Engineer: The target is a pyridoxamine 5'-phosphate oxidase family protein from Actinomycetes.

Target sequence: MTDTITSSAPTAVHRATARALTDCMREFLAAHQHLVLATTNPDGTVHAVPYLYTFDGTGFLVATTSAGRTGRNIAAHPNATVTVDDRQAVGWVSGTGPARLVRGPQARALNERIYRTWMTEEGVAVVGRALAEVEDITIVVTPVRWRAWDMASTVVPYLVQAGIPMDQPGRWFR

Starting binder sequence: SFFEIVRKLLEEGDPERNKMVLKTAFVLRTLIFDIDDPEERRKLAESARKTFEEFGEGEKKELLSE

The two are predicted to dock like this:
């Protein structure tokens, strides 16, 4: 019989605390290019930087250099949190877990692949020229805890049930 | 400065070139901004600036040769 496609679809990103990565979360991560990476400074405060990433099914690969604080923070405290959000759809996925550094020629190759997700070969070449004298590193974050949320699955049904018109999003979101 | 060079390139460029300039500038600015050591930060910022200057000079040379 007809399952409503919406009712039988994989769980939307909205399940607040997820111990495992769902297919909806995987689709969300595949559709985005930027994350915020949070690491721990020596004084215990949080250091947060936006980066390009790829997700390989298990971990986030983030392109950076050995000169940055982010890489030094991970070397000293090998755990990180990443958050990927979508301001248009109003949703996000976050993961926390072990973090490690890849160095050497492999890191350069990984970083070029990450840049290619967002820029042309000419753009990759420009970045490569600018970074010629700096050591590339690739940060790999492998989350063991996940969180996710999205407006369409968590809030909109409640607002509709309360009689709030969602065909006029400008009344609520500017 | 690096930001000033990028701004000049955007004023002179077409939309497709400007997309490339903005994306590469974003990546490099983020990497530069994460460096604590002033000398290391200055070195990468200068390398980025020279790279964009050379890119901009190459574009002007091609335009003038047409």

Analyst: Every structure and binding outcome here is a computational prediction, not a measurement.

Engineer: Would M20Y/K23W be a step backward for this binder?

Analyst: Yes, predicted binding worsens. Both positions lie in the binder's second helix. K23 rests against target W118 and hydrogen-bonds to its backbone; tryptophan gives that up and lies against target Q33, H34 and L52. Y20 keeps methionine's contacts with target E122 and G123 but loses V126. Binder F26 also leaves W118, so losing hold of that residue may be the cost. The starting sequence remains the working design.

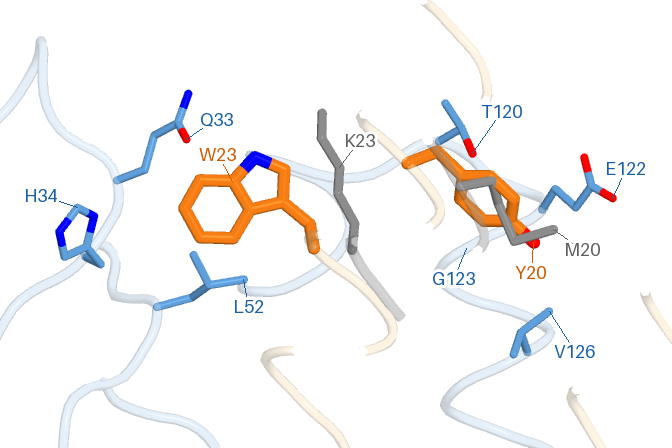
M20Y/K23W near target H34, W118's neighbor T120 and E122, with old side chains gray, new ones orange and target residues blue. Each close-up shows one of several predicted models, with close polar atoms joined by dashes; some don't hold up in repeat predictions, and the text doesn't count them.

Engineer: Is T24A/F55Y an upgrade?

Analyst: Yes, a predicted upgrade, and it becomes the working design. In the second helix, T24 presses against target M119, G123, V126 and V127, which alanine only grazes. In the third helix, F55 hardly reaches target E122, whereas tyrosine hydrogen-bonds to it and packs against both E122 and V126. The new hydroxyl plausibly anchors the ring while alanine may ease crowding, but this design cannot divide the credit.

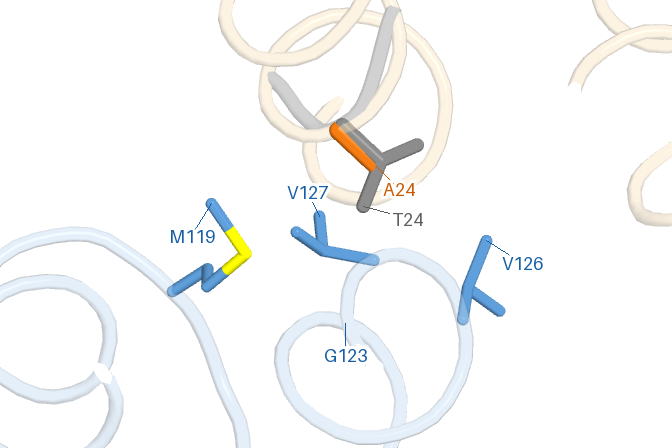
T24A beside target M119, G123, V126 and V127.

Engineer: Is the M20Y/E54D variant a weaker or stronger partner for the target?

Analyst: Weaker, the prediction suggests. Tyrosine touches target E122 and G123 just as methionine does, so its ring adds no new partner. In the third helix, E54 only brushes target R129, and the shorter aspartate has no lasting contact. These small differences don't clearly explain the decline.

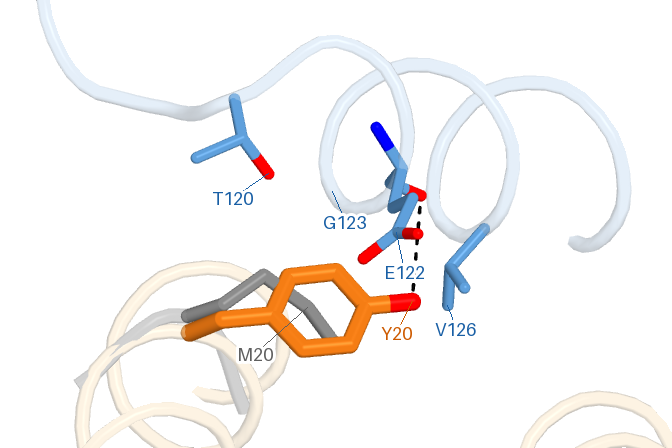
M20Y with target T120, E122, G123 and V126.

Engineer: Suppose someone swapped in T51E/F52V. Would that be an upgrade for binding?

Analyst: No, a computed downgrade. Binder T51, in the third helix, sits against target V126, R129 and A130. Glutamate forms a salt bridge with R129 but lets go of V126, and trimming binder F52 to valine nearly removes another contact with that same residue. An exposed charge pair may be poor compensation for uncovering a hydrophobic side chain.

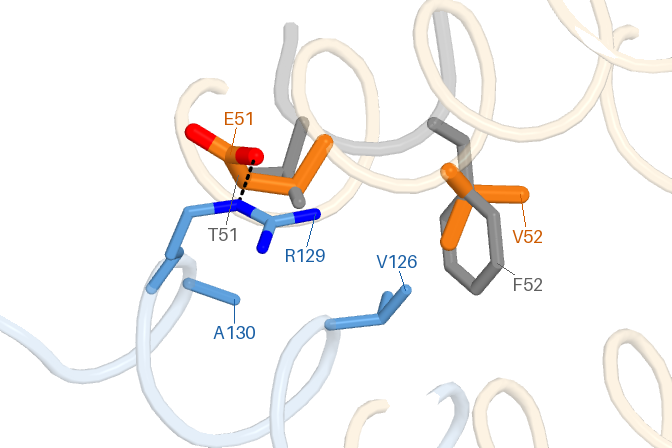
T51E/F52V facing target V126, R129 and A130.

Engineer: Which better describes the D36E/L44Y variant: a stronger binder than the working design, or a weaker one?

Analyst: A weaker one, as modelled. In the loop after the second helix, glutamate preserves D36's salt bridge with target R69. The larger change is in the third helix, where L44 contacts target L131 but tyrosine meets target V134 instead. Binder L31 loses L131 too, so disturbing this cluster of leucines is the likelier cause.

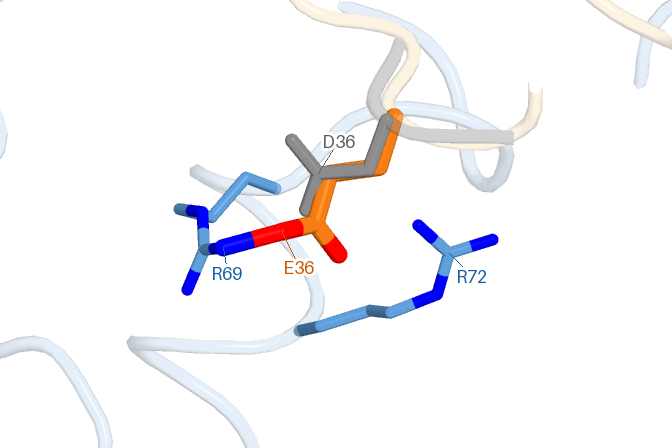
D36E with target R69 and R72.

Engineer: Does V27I/E54P reduce the binder's affinity for the target?

Analyst: Yes, it reduces the predicted affinity. V27, in the second helix, nestles among target Y115, W118 and V127; isoleucine keeps them and adds M119. Proline loses E54's faint contact with target R129. It also lacks the backbone NH that a helix needs for hydrogen bonding, so it may unsettle the third helix and mask any benefit from isoleucine.

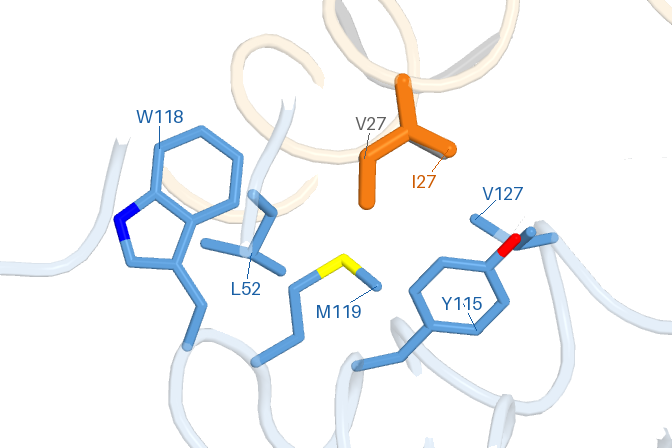
V27I among target L52, Y115, W118, M119 and V127.

Engineer: Would Y55Q be a step backward?

Analyst: Yes, binding is expected to worsen. Glutamine retains the hydrogen bond to target E122, adds one to target R129 and still touches V126, but it no longer packs against E122. Since this mutation comes alone, it suggests that tyrosine's broad, rigid ring offers something that extra hydrogen bonding from a flexible side chain cannot replace.

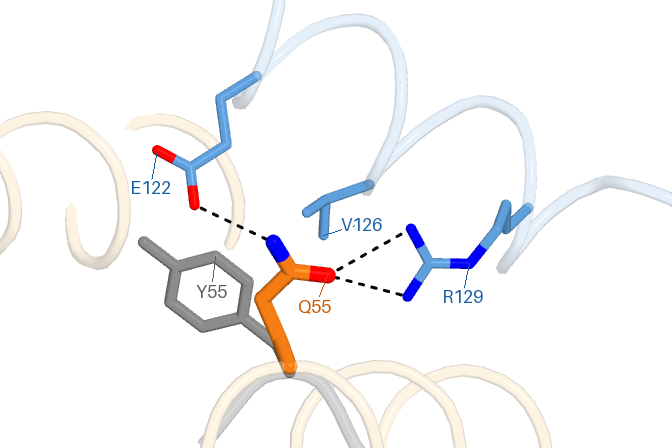
Y55Q beside target E122, V126 and R129.

Engineer: Is V27F/L28I an upgrade?

Analyst: No, a predicted downgrade. Phenylalanine reaches target L52, A63 and M119 but gives up valine's contact with W118. Next door, L28 lies against target V127, A130 and L131, and isoleucine loses L131. Binder K23 and T30 also slip off target M119 and Y51, respectively. The larger ring or the altered branching may shift how the second helix sits.

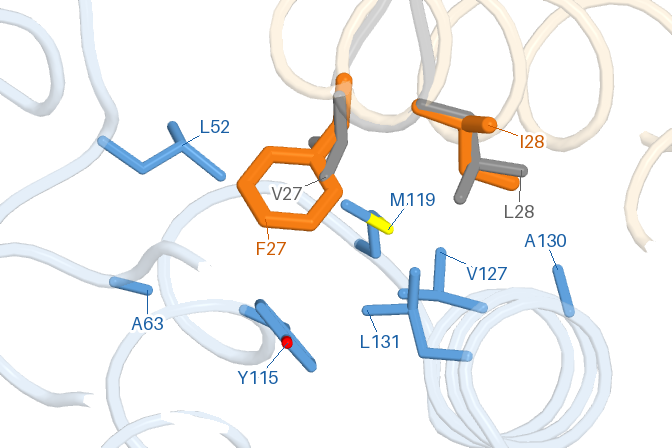
V27F/L28I with target L52, A63, Y115, M119, V127, A130 and L131.

Engineer: Is the A24L/L31T variant a weaker or stronger partner?

Analyst: Much weaker, it appears from the prediction. Leucine at 24 presses on target M119, G123 and V126, where alanine makes only glancing contact. Farther along that helix, L31 meets target T64, T65 and L131, and the smaller, more polar threonine loses T64. Binder V27 also leaves target W118, and binder F52 leaves target V126. Bulk at 24 may wedge the helices apart while threonine underfills its site, though either could dominate.

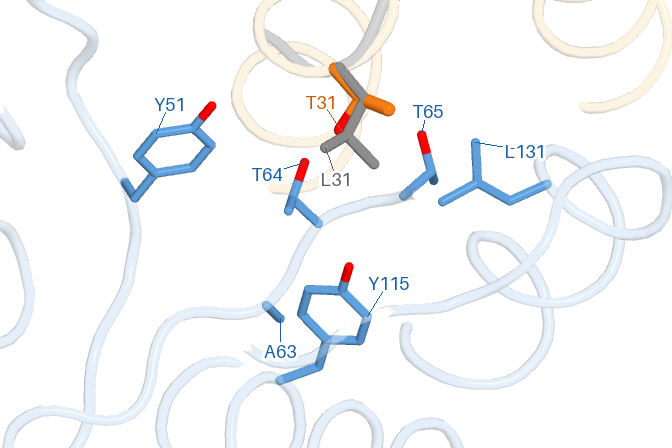
L31T with target Y51, A63, T64, T65, Y115 and L131.

Engineer: Suppose the mutations were M20H/D34N. Would that be an upgrade for binding?

Analyst: No, a downgrade in the modelling. Histidine trades methionine's contacts with target E122 and G123 for a hydrogen bond to target T120. Binder D34, at the end of the second helix, hydrogen-bonds to target H47, Y51 and T70 and to the backbone of R69 and T70. Asparagine keeps only the H47 bond and a backbone-to-backbone bond with R69. The site seems to suit a carboxylate, whose oxygens both accept hydrogen bonds.

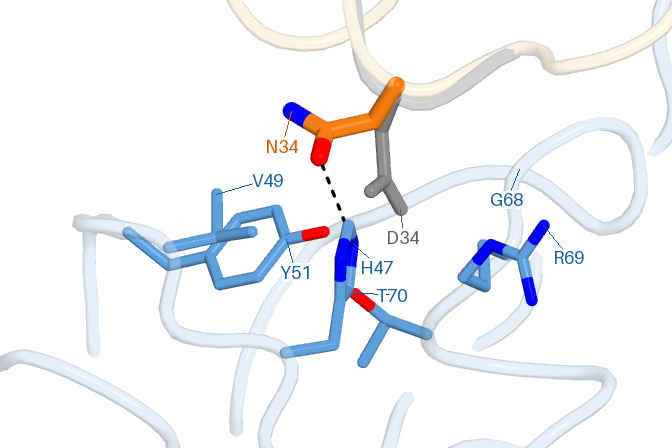
D34N among target H47, V49, Y51, G68, R69 and T70.

Engineer: Which better describes D34I/E54R: a stronger binder than the working design, or a weaker one?

Analyst: A far weaker one, by prediction. Isoleucine lies against target V49, Y51 and G68, but its side chain can form none of aspartate's hydrogen bonds. Meanwhile, arginine at 54 puts a positive charge near target R129. Stranded polar groups and charge repulsion probably both contribute.

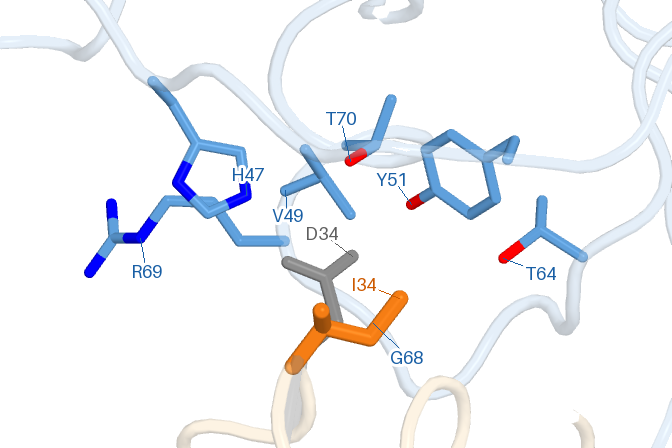
D34I with target H47, V49, Y51, T64, G68, R69 and T70.

Engineer: Does I35F/A48W reduce affinity for the target?

Analyst: Yes, computed affinity falls sharply. In the binder's loop, I35 touches target A67, and phenylalanine adds G68. In the third helix, tryptophan only skims target A130, as alanine does, despite its size. Binder V27 loses target V127, and binder T30 moves from target Y51 to P50. The added bulk may displace the second helix, though the contacts don't fully explain so large a drop.

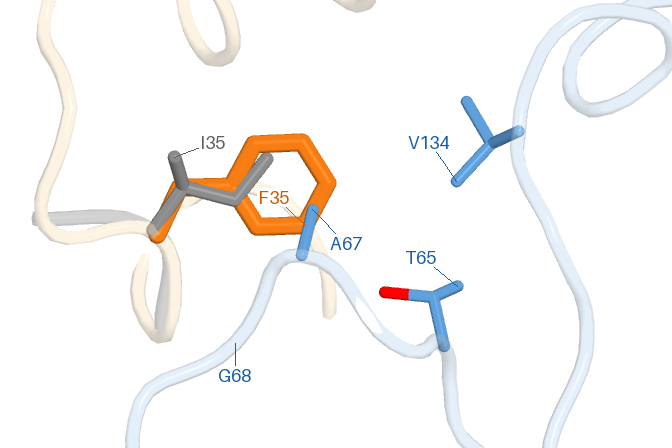
I35F near target T65, A67, G68 and V134.

Engineer: Would D34L/I35M be a step backward for this binder?

Analyst: Yes, modelled binding worsens. Methionine extends beyond target A67 to T65 and V134. Leucine rests on target V49 and Y51 but forfeits all of D34's hydrogen bonds, including the backbone link to target R69. Every design that replaces this aspartate fares worse, which points to its polar network, although each carries a second mutation.

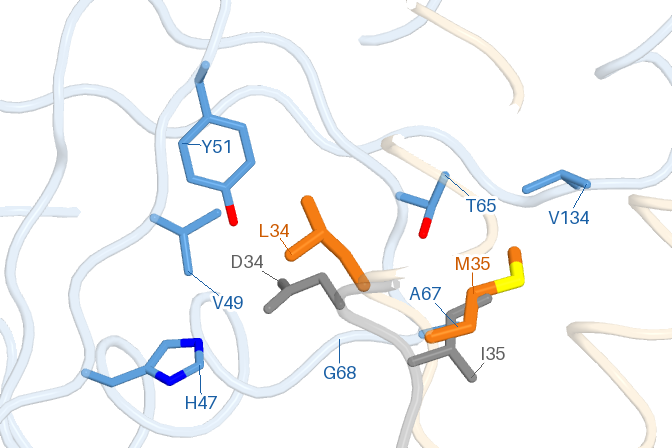
D34L/I35M with target H47, V49, Y51, T65, A67, G68 and V134.

Engineer: Is A48H/T51V an upgrade?

Analyst: No, it is predicted to be a large downgrade. Histidine sits against target A130 and hydrogen-bonds to its backbone, but binder S47 loses its own bond there, and binder L44 leaves target L131. Valine keeps threonine's contacts with target R129 and A130 while dropping V126. Both larger residues tried at 48 belong to much poorer designs, so the third helix may need a small side chain there.

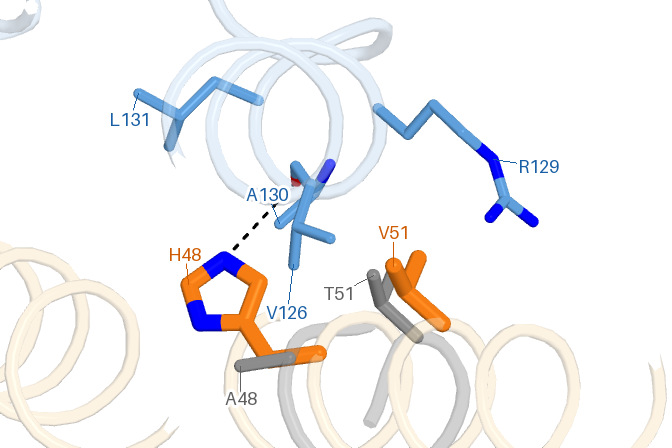
A48H/T51V beside target V126, R129, A130 and L131.

Engineer: Is the M20V variant a weaker or stronger partner for the target?

Analyst: Stronger, according to the prediction, so M20V joins the working design. Valine keeps methionine's contact with target E122 and drops G123, while binder A24 now settles against target V126. A compact side chain may let this end of the helix sit more snugly, which fits the poorer designs containing tyrosine or histidine here.

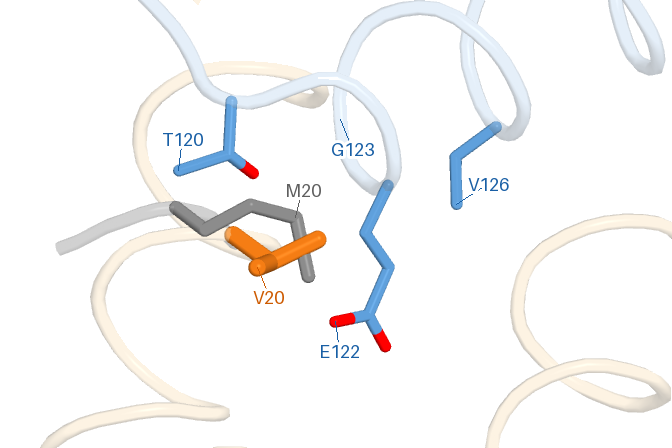
M20V with target T120, E122, G123 and V126.

Engineer: Suppose someone introduced D14S/F26Y. Would that be an upgrade for binding?

Analyst: Yes, an expected upgrade, and both mutations carry forward. Position 14, in a binder loop, has no stable target contact as either aspartate or serine. In the second helix, tyrosine lies against target H34 and W118 just as phenylalanine does, with no hydrogen bond to the target from its hydroxyl. The contacts don't reveal why the pair helps or which mutation matters.

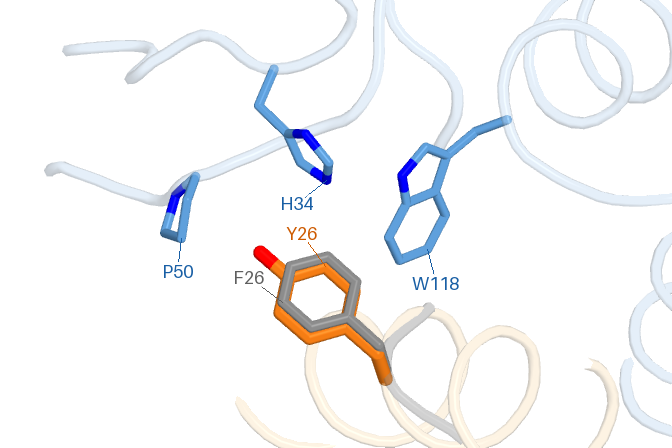
F26Y beside target H34, P50 and W118.

Engineer: Which better describes E59K: a stronger binder than the working design, or a weaker one?

Analyst: Neither; it is predicted to bind about equally. In the third helix, E59 sits near the like charge of target E122, and lysine turns that into a salt bridge. Water may screen this pair enough that the reversal matters little. The working design keeps E59.

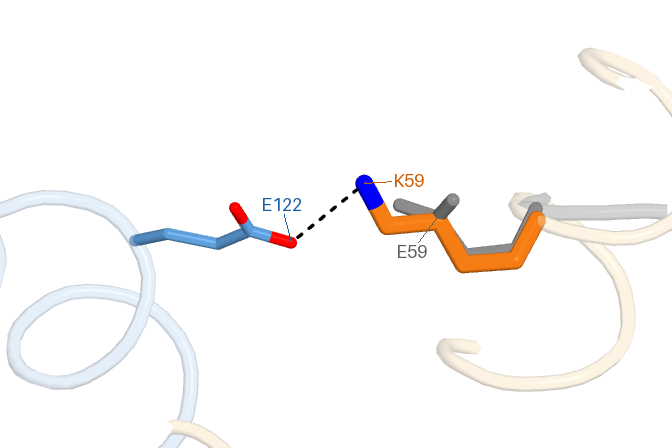
E59K next to target E122.

Engineer: Which design is best overall?

Analyst: The one carrying D14S/M20V/T24A/F26Y/F55Y. It is predicted to bind far better than the starting design, and its interface is modelled with confidence.

Final binder sequence: SFFEIVRKLLEEGSPERNKVVLKAAYVLRTLIFDIDDPEERRKLAESARKTFEEYGEGEKKELLSE

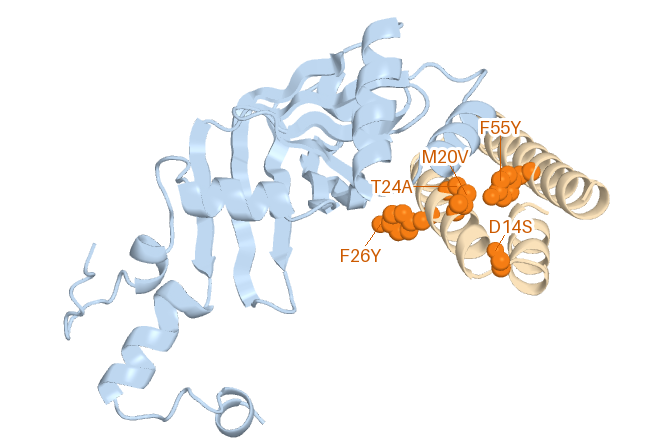
The whole final complex, with the target pale blue, the binder pale orange and side chains that differ from the start as orange spheres.

Engineer: What does this target want from a binder?

Analyst: The predictions favor a closely fitted hydrophobic core with polar anchors. Binder V27, L28, L31, L44 and F52 cover target Y115, W118, V126, V127 and L131, with compact residues preferred at binder positions 20, 24 and 48. Aromatic rings suit position 26, against target H34 and W118, and position 55, where tyrosine both packs on and hydrogen-bonds to target E122.

For anchors, they favor aspartate at 34, bonding to target H47, Y51, R69 and T70, and an acid at 36 beside target R69 and R72. Binder K23 bonds to the backbone of target W118, and binder S47 and T51 to that of A130.

They disfavor replacing D34, adding bulk at the compact positions, and putting proline or a positive charge at 54, where glutamate ends up pairing with target R129. Most of that evidence comes from paired mutations, so individual blame is uncertain. A new salt bridge or hydrogen bond is no guarantee of better predicted binding, especially when it costs existing packing.